# Fitting a nanobody to a Sel1 repeat protein

One glutamate on the target is held in two ways by the starting nanobody: a lysine pairs with its side chain, and an arginine hydrogen-bonds to its backbone. It lies in an acidic stretch beside a hydrophobic patch on a Sel1 repeat family protein from Hyphomicrobiales.

Target sequence: MGRIEMNETQMMAASGGKEALYNLGMMYCIGRDVEIDLVSAHKWLNLAALRGNTDAKAARCEISAEMSPEEIAEAQRQARSWLQLH

Starting nanobody: QLQLVESGGGLVQAGGSMRLSCAASGTVTPKIMGWHRQAPGKQRELVARIFGRFEFIDDSVKGRFTISRDNTKNTVYLQMNSLKVEDTAVYYCAAFVREKVGKIYTYTRYWGQGTQVTVSS

The predicted pose of the binder on its target:
Amino acid sequence: MGRIEMNETQMMAASGGKEALYNLGMMYCIGRDVEIDLVSAHKWLNLAALRGNTDAKAARCEISAEMSPEEIAEAQRQARSWLQLH
Amino acid sequence: QLQLVESGGGLVQAGGSMRLSCAASGTVTPKIMGWHRQAPGKQRELVARIFGRFEFIDDSVKGRFTISRDNTKNTVYLQMNSLKVEDTAVYYCAAFVREKVGKIYTYTRYWGQGTQVTVSS
């Protein structure tokens, strides 16, 4: 069983599905197939939560406790930028 | 500084169960911990990882393995059920500690010594 490559997961997230956005956020949280990156994780989890994924709300809260205010602000900026393009 | 000590490995018959433990000790408490395994002649592969209450289990062992953590003992567990000969490997505990390098945060990965799991037919 192969895994979804990072590029394919990002393309699926661009379609806007809340589960795909959650899966992408969790990939960055856990570091599956990518390096752990909490800014990216927070961005995608925020977008998933906005679309109604309740697990994403919980995950975002959990990782926020490990992030600096500057990192959270950057993740929020990136989420807003993504929304303007999609 | 962080030290990881695995225990619980050994010999088990196919279809059996085994529980691995990994105790973390040191000056930091890692938020992310997990298990990798390395079969002879193969690359080390991710088996399971836990971040707070969130868990990842690799598809190859989903339904058979579970990961859990006891925060009071700073210990992560891998419960392995319905073991197959293909699960034979050295199992390594891993932990990830967050470090700031300049303005960027990154993770330093720590490994345990490894514990051998051998599944006989």

Every structure and binding effect described here is computed, not measured. Residues are numbered sequentially along each chain, with no antibody scheme. Each trial changes the binder's parent sequence, meaning the best design so far, and only improvements are carried forward.

## CDR2 and CDR3 across the site

Q: Binder G52 in CDR2 grazes target E62, while R98 in CDR3 bonds to the target's E66 backbone and pairs with E71. What does G52→H/R98→L do?

A: Predicted affinity falls sharply. The binder cannot be placed reliably, so contacts offer no explanation, and either change could be responsible.

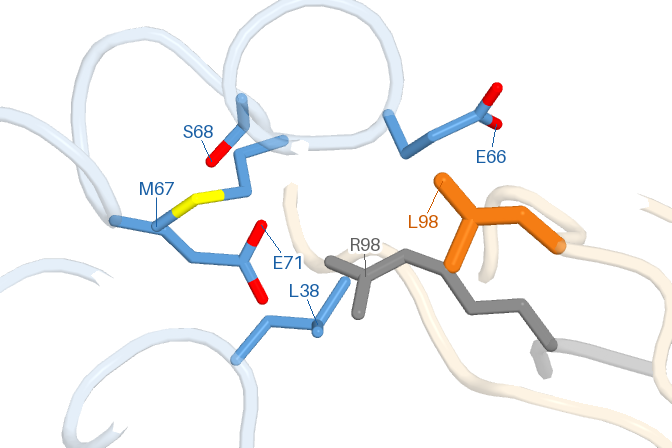
R98→L near target E66 and E71, with the old side chain in gray, the new one in orange and target residues in blue. Throughout, dashed lines are the polar contacts of just the one model drawn; some don't hold up in repeat predictions, and the text doesn't count them.

Q: F56→D/R98→T replaces the same arginine, along with a CDR2 ring resting on target I30 and R32. What follows?

A: The pair is expected to reduce affinity greatly. No dependable binding arrangement emerges, possibly because a packing ring and a salt bridge are removed together.

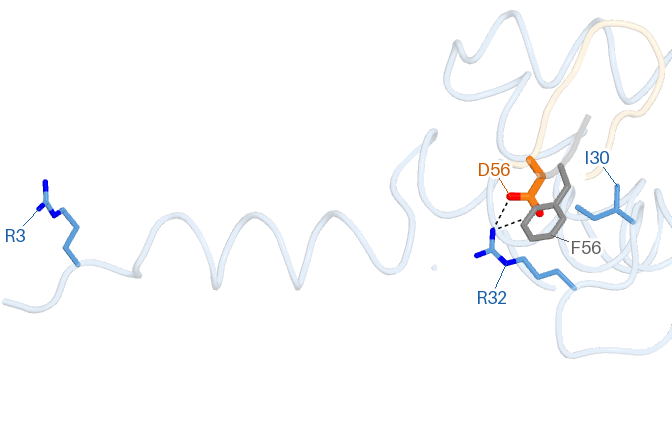
F56→D beside target I30 and R32.

Q: What about R98→I/Y105→H, which exchanges that arginine and a CDR3 tyrosine lying against target S68 and E71?

A: Predicted affinity falls, and the binder's placement is again uncertain. All three losses involve binder R98, suggesting that its charge and hydrogen bond matter, although none tests it alone.

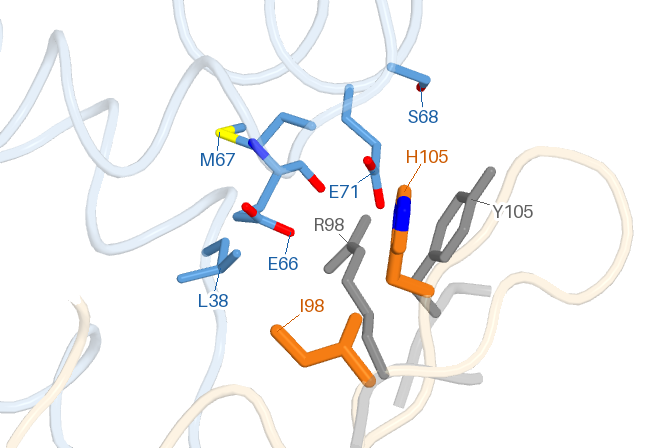
R98→I/Y105→H near target E66, S68 and E71.

Q: Binder F96 in CDR3 leans on target I36. How does F96→V fare?

A: Predicted affinity holds about level, and the parent sequence stays. Valine still reaches I36, while binder F51 gains contact with target L38 and binder Y107 bonds to that residue's backbone. A smaller hydrophobic group seems sufficient here.

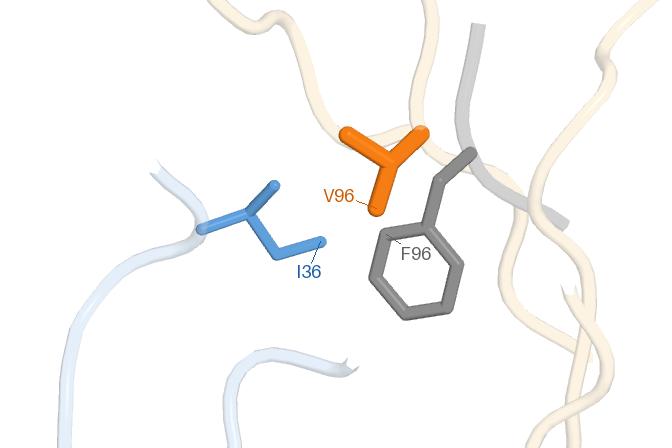
F96→V beside target I36.

Q: Binder G52 has no side chain and only brushes target E62. What happens with G52→L?

A: Predicted affinity rises, and L52 joins the parent sequence. Leucine settles against target E62, I63 and E66, and binder R49 gains a hydrogen bond to the target's G31 backbone. The leucine probably fills vacant space, since even glutamates offer nonpolar carbons along their stems.

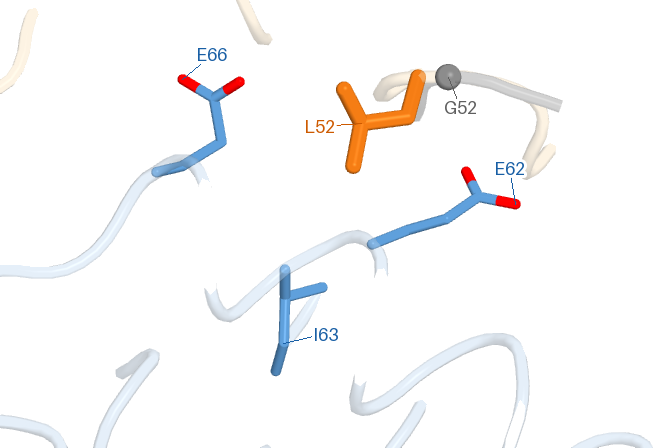
G52→L among target E62, I63 and E66.

## The aromatic contacts and their neighbors

Q: F56→Y adds a hydroxyl to the binder ring that covers target I30 and R32. Does it matter?

A: Expected affinity is about the same, so F56 stays. Tyrosine touches the same residues, suggesting that the shared ring does the work.

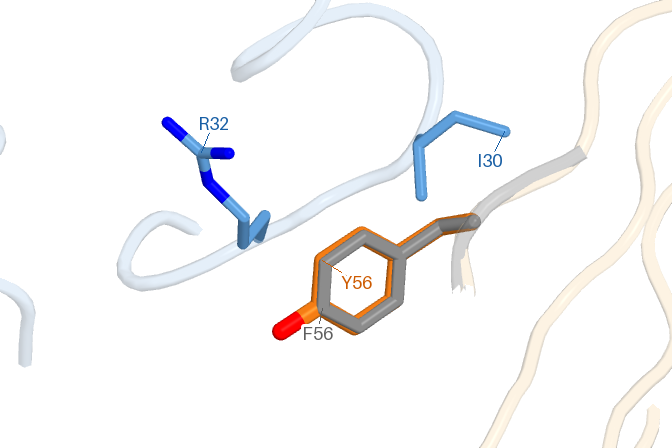
F56→Y next to target I30 and R32.

Q: Binder F51 in CDR2 touches target C29, L38, I63 and E66, and binder Y105 meets target S68 and E71. What comes of F51→W/Y105→K?

A: Predicted affinity falls steeply. Tryptophan keeps the old contacts except E66, and lysine trades the tyrosine's packing for a bond to the E66 backbone. Binder L52 also loses target I63, and binder R53 stops packing against target E62. Lost packing may explain the drop, but neither change can be singled out.

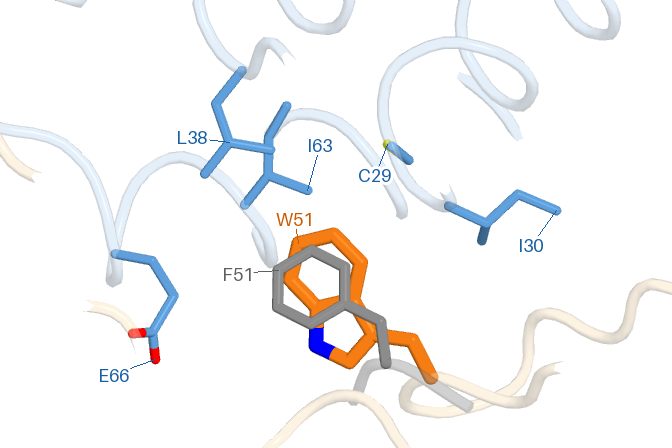
F51→W among target C29, L38, I63 and E66.

Q: In CDR2, R53 forms a salt bridge with target E62, and binder F54 covers target M26, C29, A59 and E62. What is the effect of R53→E/F54→L?

A: The changes are expected to reduce affinity. Glutamate touches E62 without a salt bridge, and leucine misses M26 and C29. Binder L52 loses target E62 and I63, and binder R49 loses its bond to target G31. Charge repulsion and thinner packing may both contribute.

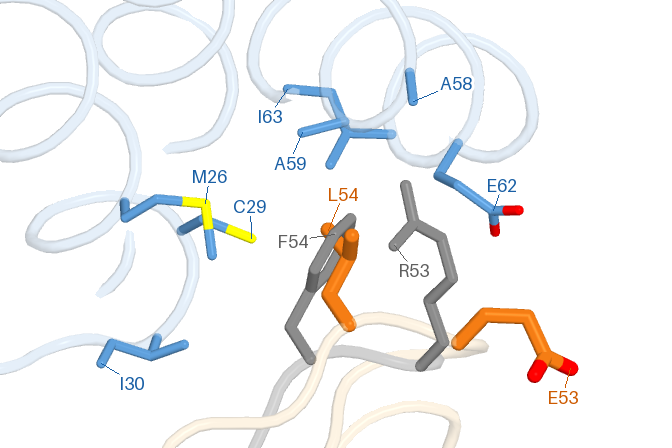
R53→E/F54→L near target M26, C29, A59 and E62.

Q: F56→E puts an acid where the binder's ring meets target I30 and R32. How does the design respond?

A: Predicted affinity falls a long way, even though glutamate touches both residues and forms a salt bridge with R32. That pairing apparently cannot repay the loss of a broad ring and the cost of drawing a charge out of water.

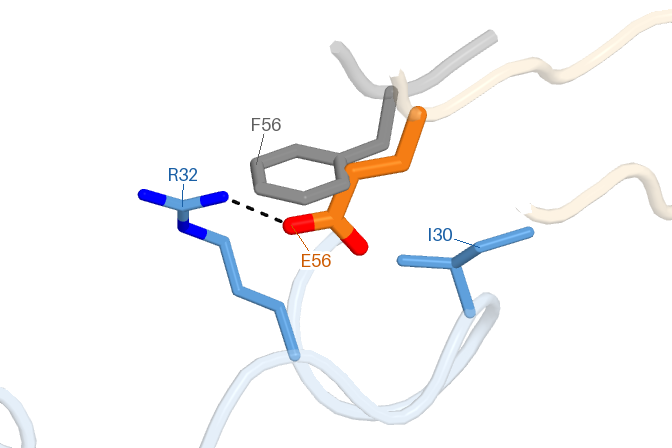
F56→E beside target I30 and R32.

Q: Binder Y107 in CDR3 lies over target I36 and L38. What does Y107→R bring?

A: This change is expected to reduce affinity. Arginine reaches both residues, but K31 in CDR1 loses its salt bridge with target E66. A flexible, charged chain probably suits this hydrophobic surface less well than a ring.

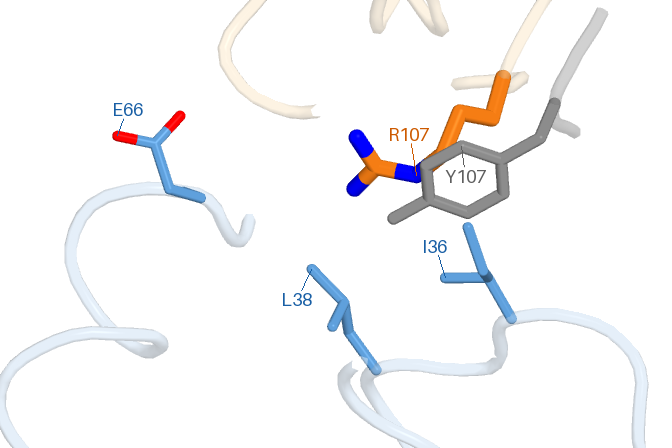
Y107→R near target I36, L38 and E66.

Q: Binder I104 in CDR3 has no lasting target contact, while Y107 covers the target's I36 and L38. What happens with I104→F/Y107→W?

A: The pair is expected to enhance affinity, and both changes enter the parent sequence. Phenylalanine reaches target E71 and E74, while tryptophan stays on I36 and L38. Broader aromatic packing is a plausible reason, though each ring's share is unknown.

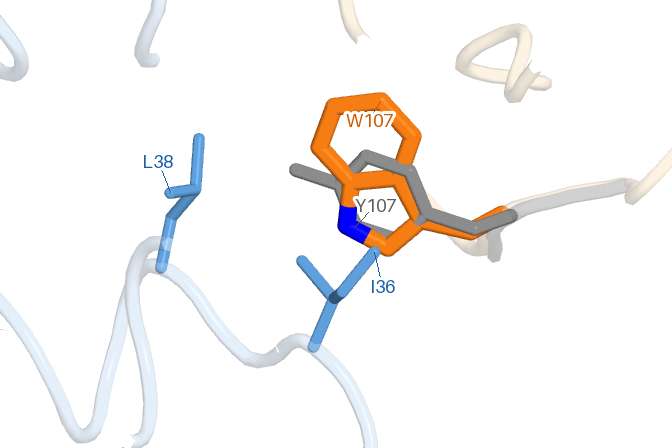
Y107→W beside target I36 and L38.

## The target's loop backbone and acidic stretch

Q: Binder R49 in CDR2 rests on target I30 and hydrogen-bonds to the backbone of I30 and G31. How does R49→L compare?

A: Predicted affinity falls sharply. Leucine still touches I30, but both hydrogen bonds disappear, and binder F54 loses target C29. The arginine likely anchors CDR2 through bonds that a hydrocarbon side chain cannot make.

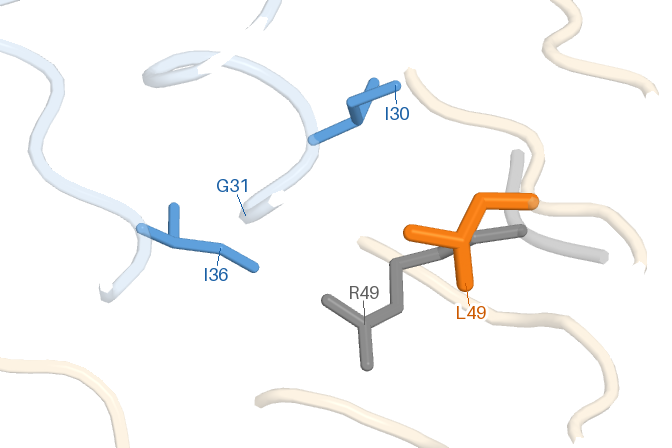
R49→L near target I30, G31 and I36.

Q: Binder F51 now touches target C29, L38 and E66, and binder F104 touches target E71 and E74. What results from F51→W/F104→E?

A: Predicted affinity hardly moves, and neither change is kept. Tryptophan loses C29, and glutamate finds no stable partner. Binder I32, R53 and R98 gain contacts while L52 and F54 lose some, so the shifts may cancel. Tryptophan can evidently be tolerated here, which casts suspicion on Y105→K in the earlier pairing, though the parent sequence differed.

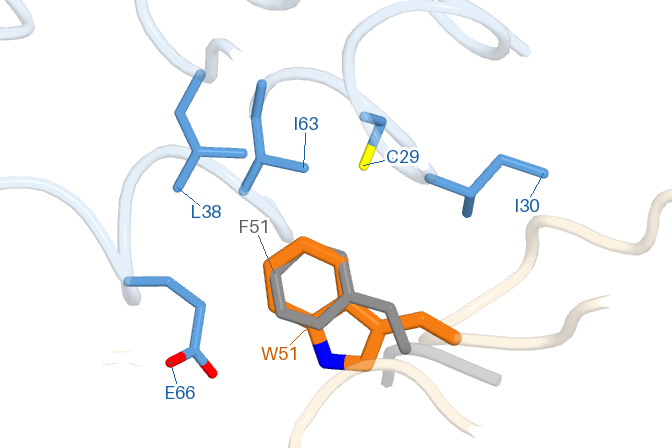
F51→W with target C29, L38 and E66.

Q: Binder K103 in CDR3 lies against target E70. What does K103→R do?

A: Expected affinity is essentially unchanged, and K103 remains. Arginine only skims E70, so close packing there probably contributes little.

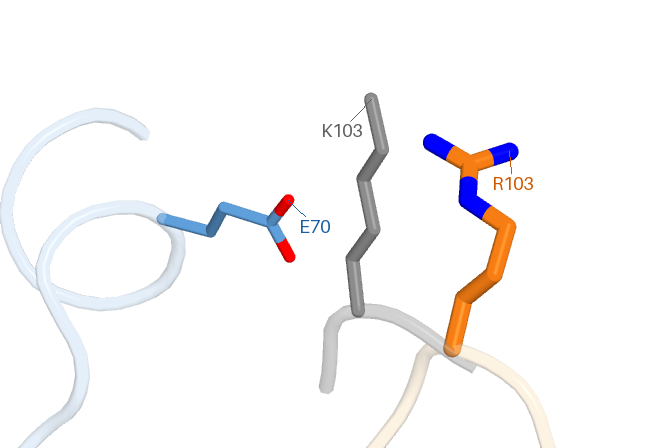
K103→R beside target E70.

Q: R53→L/F104→R replaces the binder's salt-bridge partner for target E62 and its ring on target E71 and E74. Where does that lead?

A: Predicted affinity falls. Leucine touches E62 but cannot pair with its charge, and the new arginine makes no lasting contact. Since F104 has already been replaced without net cost, the missing salt bridge is the likelier cause.

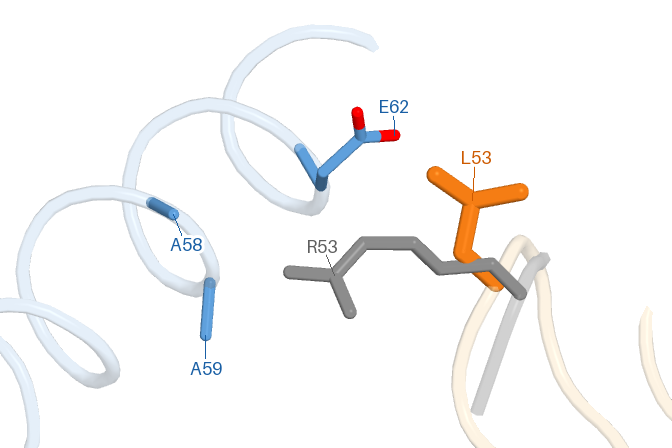
R53→L near target A58, A59 and E62.

Q: Binder K31 both lies against target E66 and pairs with its charge. What about K31→R?

A: Predicted affinity stays roughly where it is, so the parent sequence keeps K31. Arginine preserves the salt bridge without the packing, suggesting that either positive residue serves.

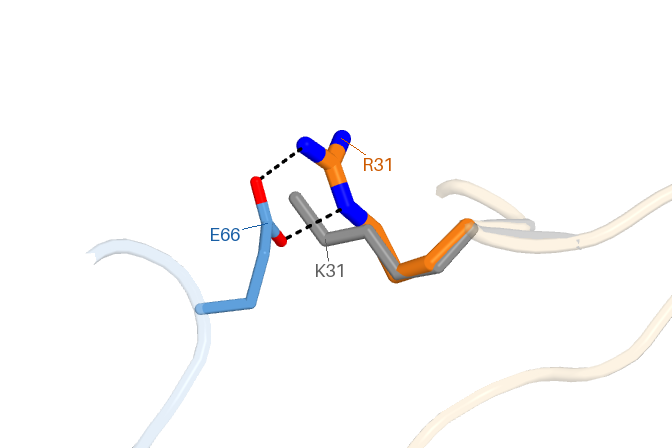
K31→R beside target E66.

Q: Binder R53 meets target E62 through both packing and a salt bridge. What is the effect of R53→W?

A: It is expected to reduce affinity. Tryptophan touches E62 without the salt bridge, and binder F54 shifts from target E62 to I63. Together with the glutamate and leucine variants, this suggests that the position needs positive charge.

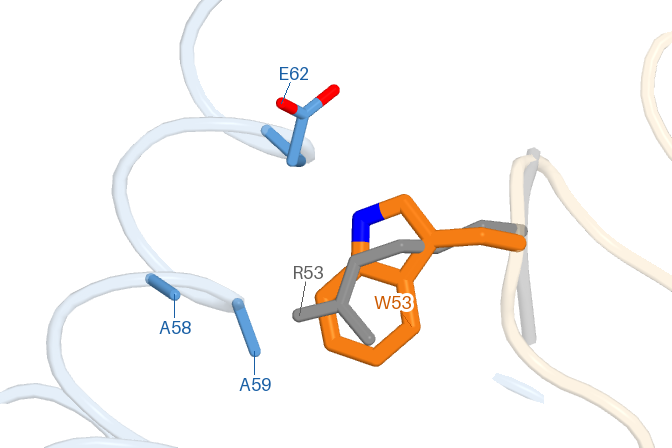
R53→W near target A58, A59 and E62.

## The whole interface

The best design carries G52→L/I104→F/Y107→W. Its predicted affinity is far above that of the start, and its interface is modelled with moderate confidence.

Final nanobody: QLQLVESGGGLVQAGGSMRLSCAASGTVTPKIMGWHRQAPGKQRELVARIFLRFEFIDDSVKGRFTISRDNTKNTVYLQMNSLKVEDTAVYYCAAFVREKVGKFYTWTRYWGQGTQVTVSS

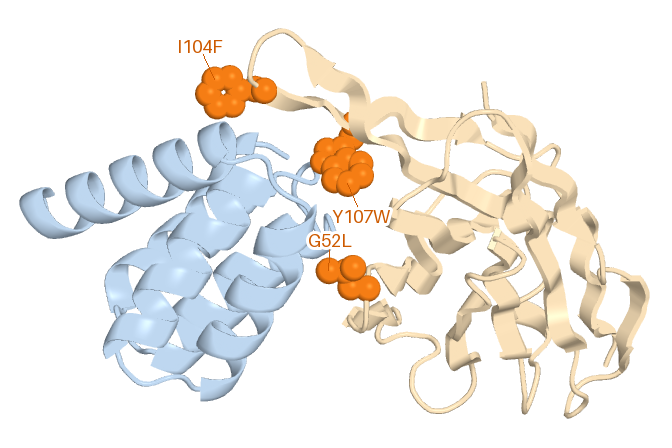
The final complex, with the target in pale blue, the binder in pale orange and side chains that differ from the start as orange spheres.

The predictions favor positive binder residues with specific partners: R49 on the target's I30 and G31 backbone, R53 on target E62, and probably R98 on target E66 and E71. Either lysine or arginine suits binder position 31.

Around these, they favor hydrophobic packing: leucine at binder position 52, a ring at 56 over target I30 and R32, and a ring at 107 over target I36 and L38, best as W107 together with F104. Binder F54 and Y105 look worth keeping, though they are tested only in paired changes, while positions 96 and 103 tolerate similar chemistry.

The predictions argue against removing the anchoring arginines, and against putting charge in place of the binder's rings at 56 or 107, even where a new salt bridge can form.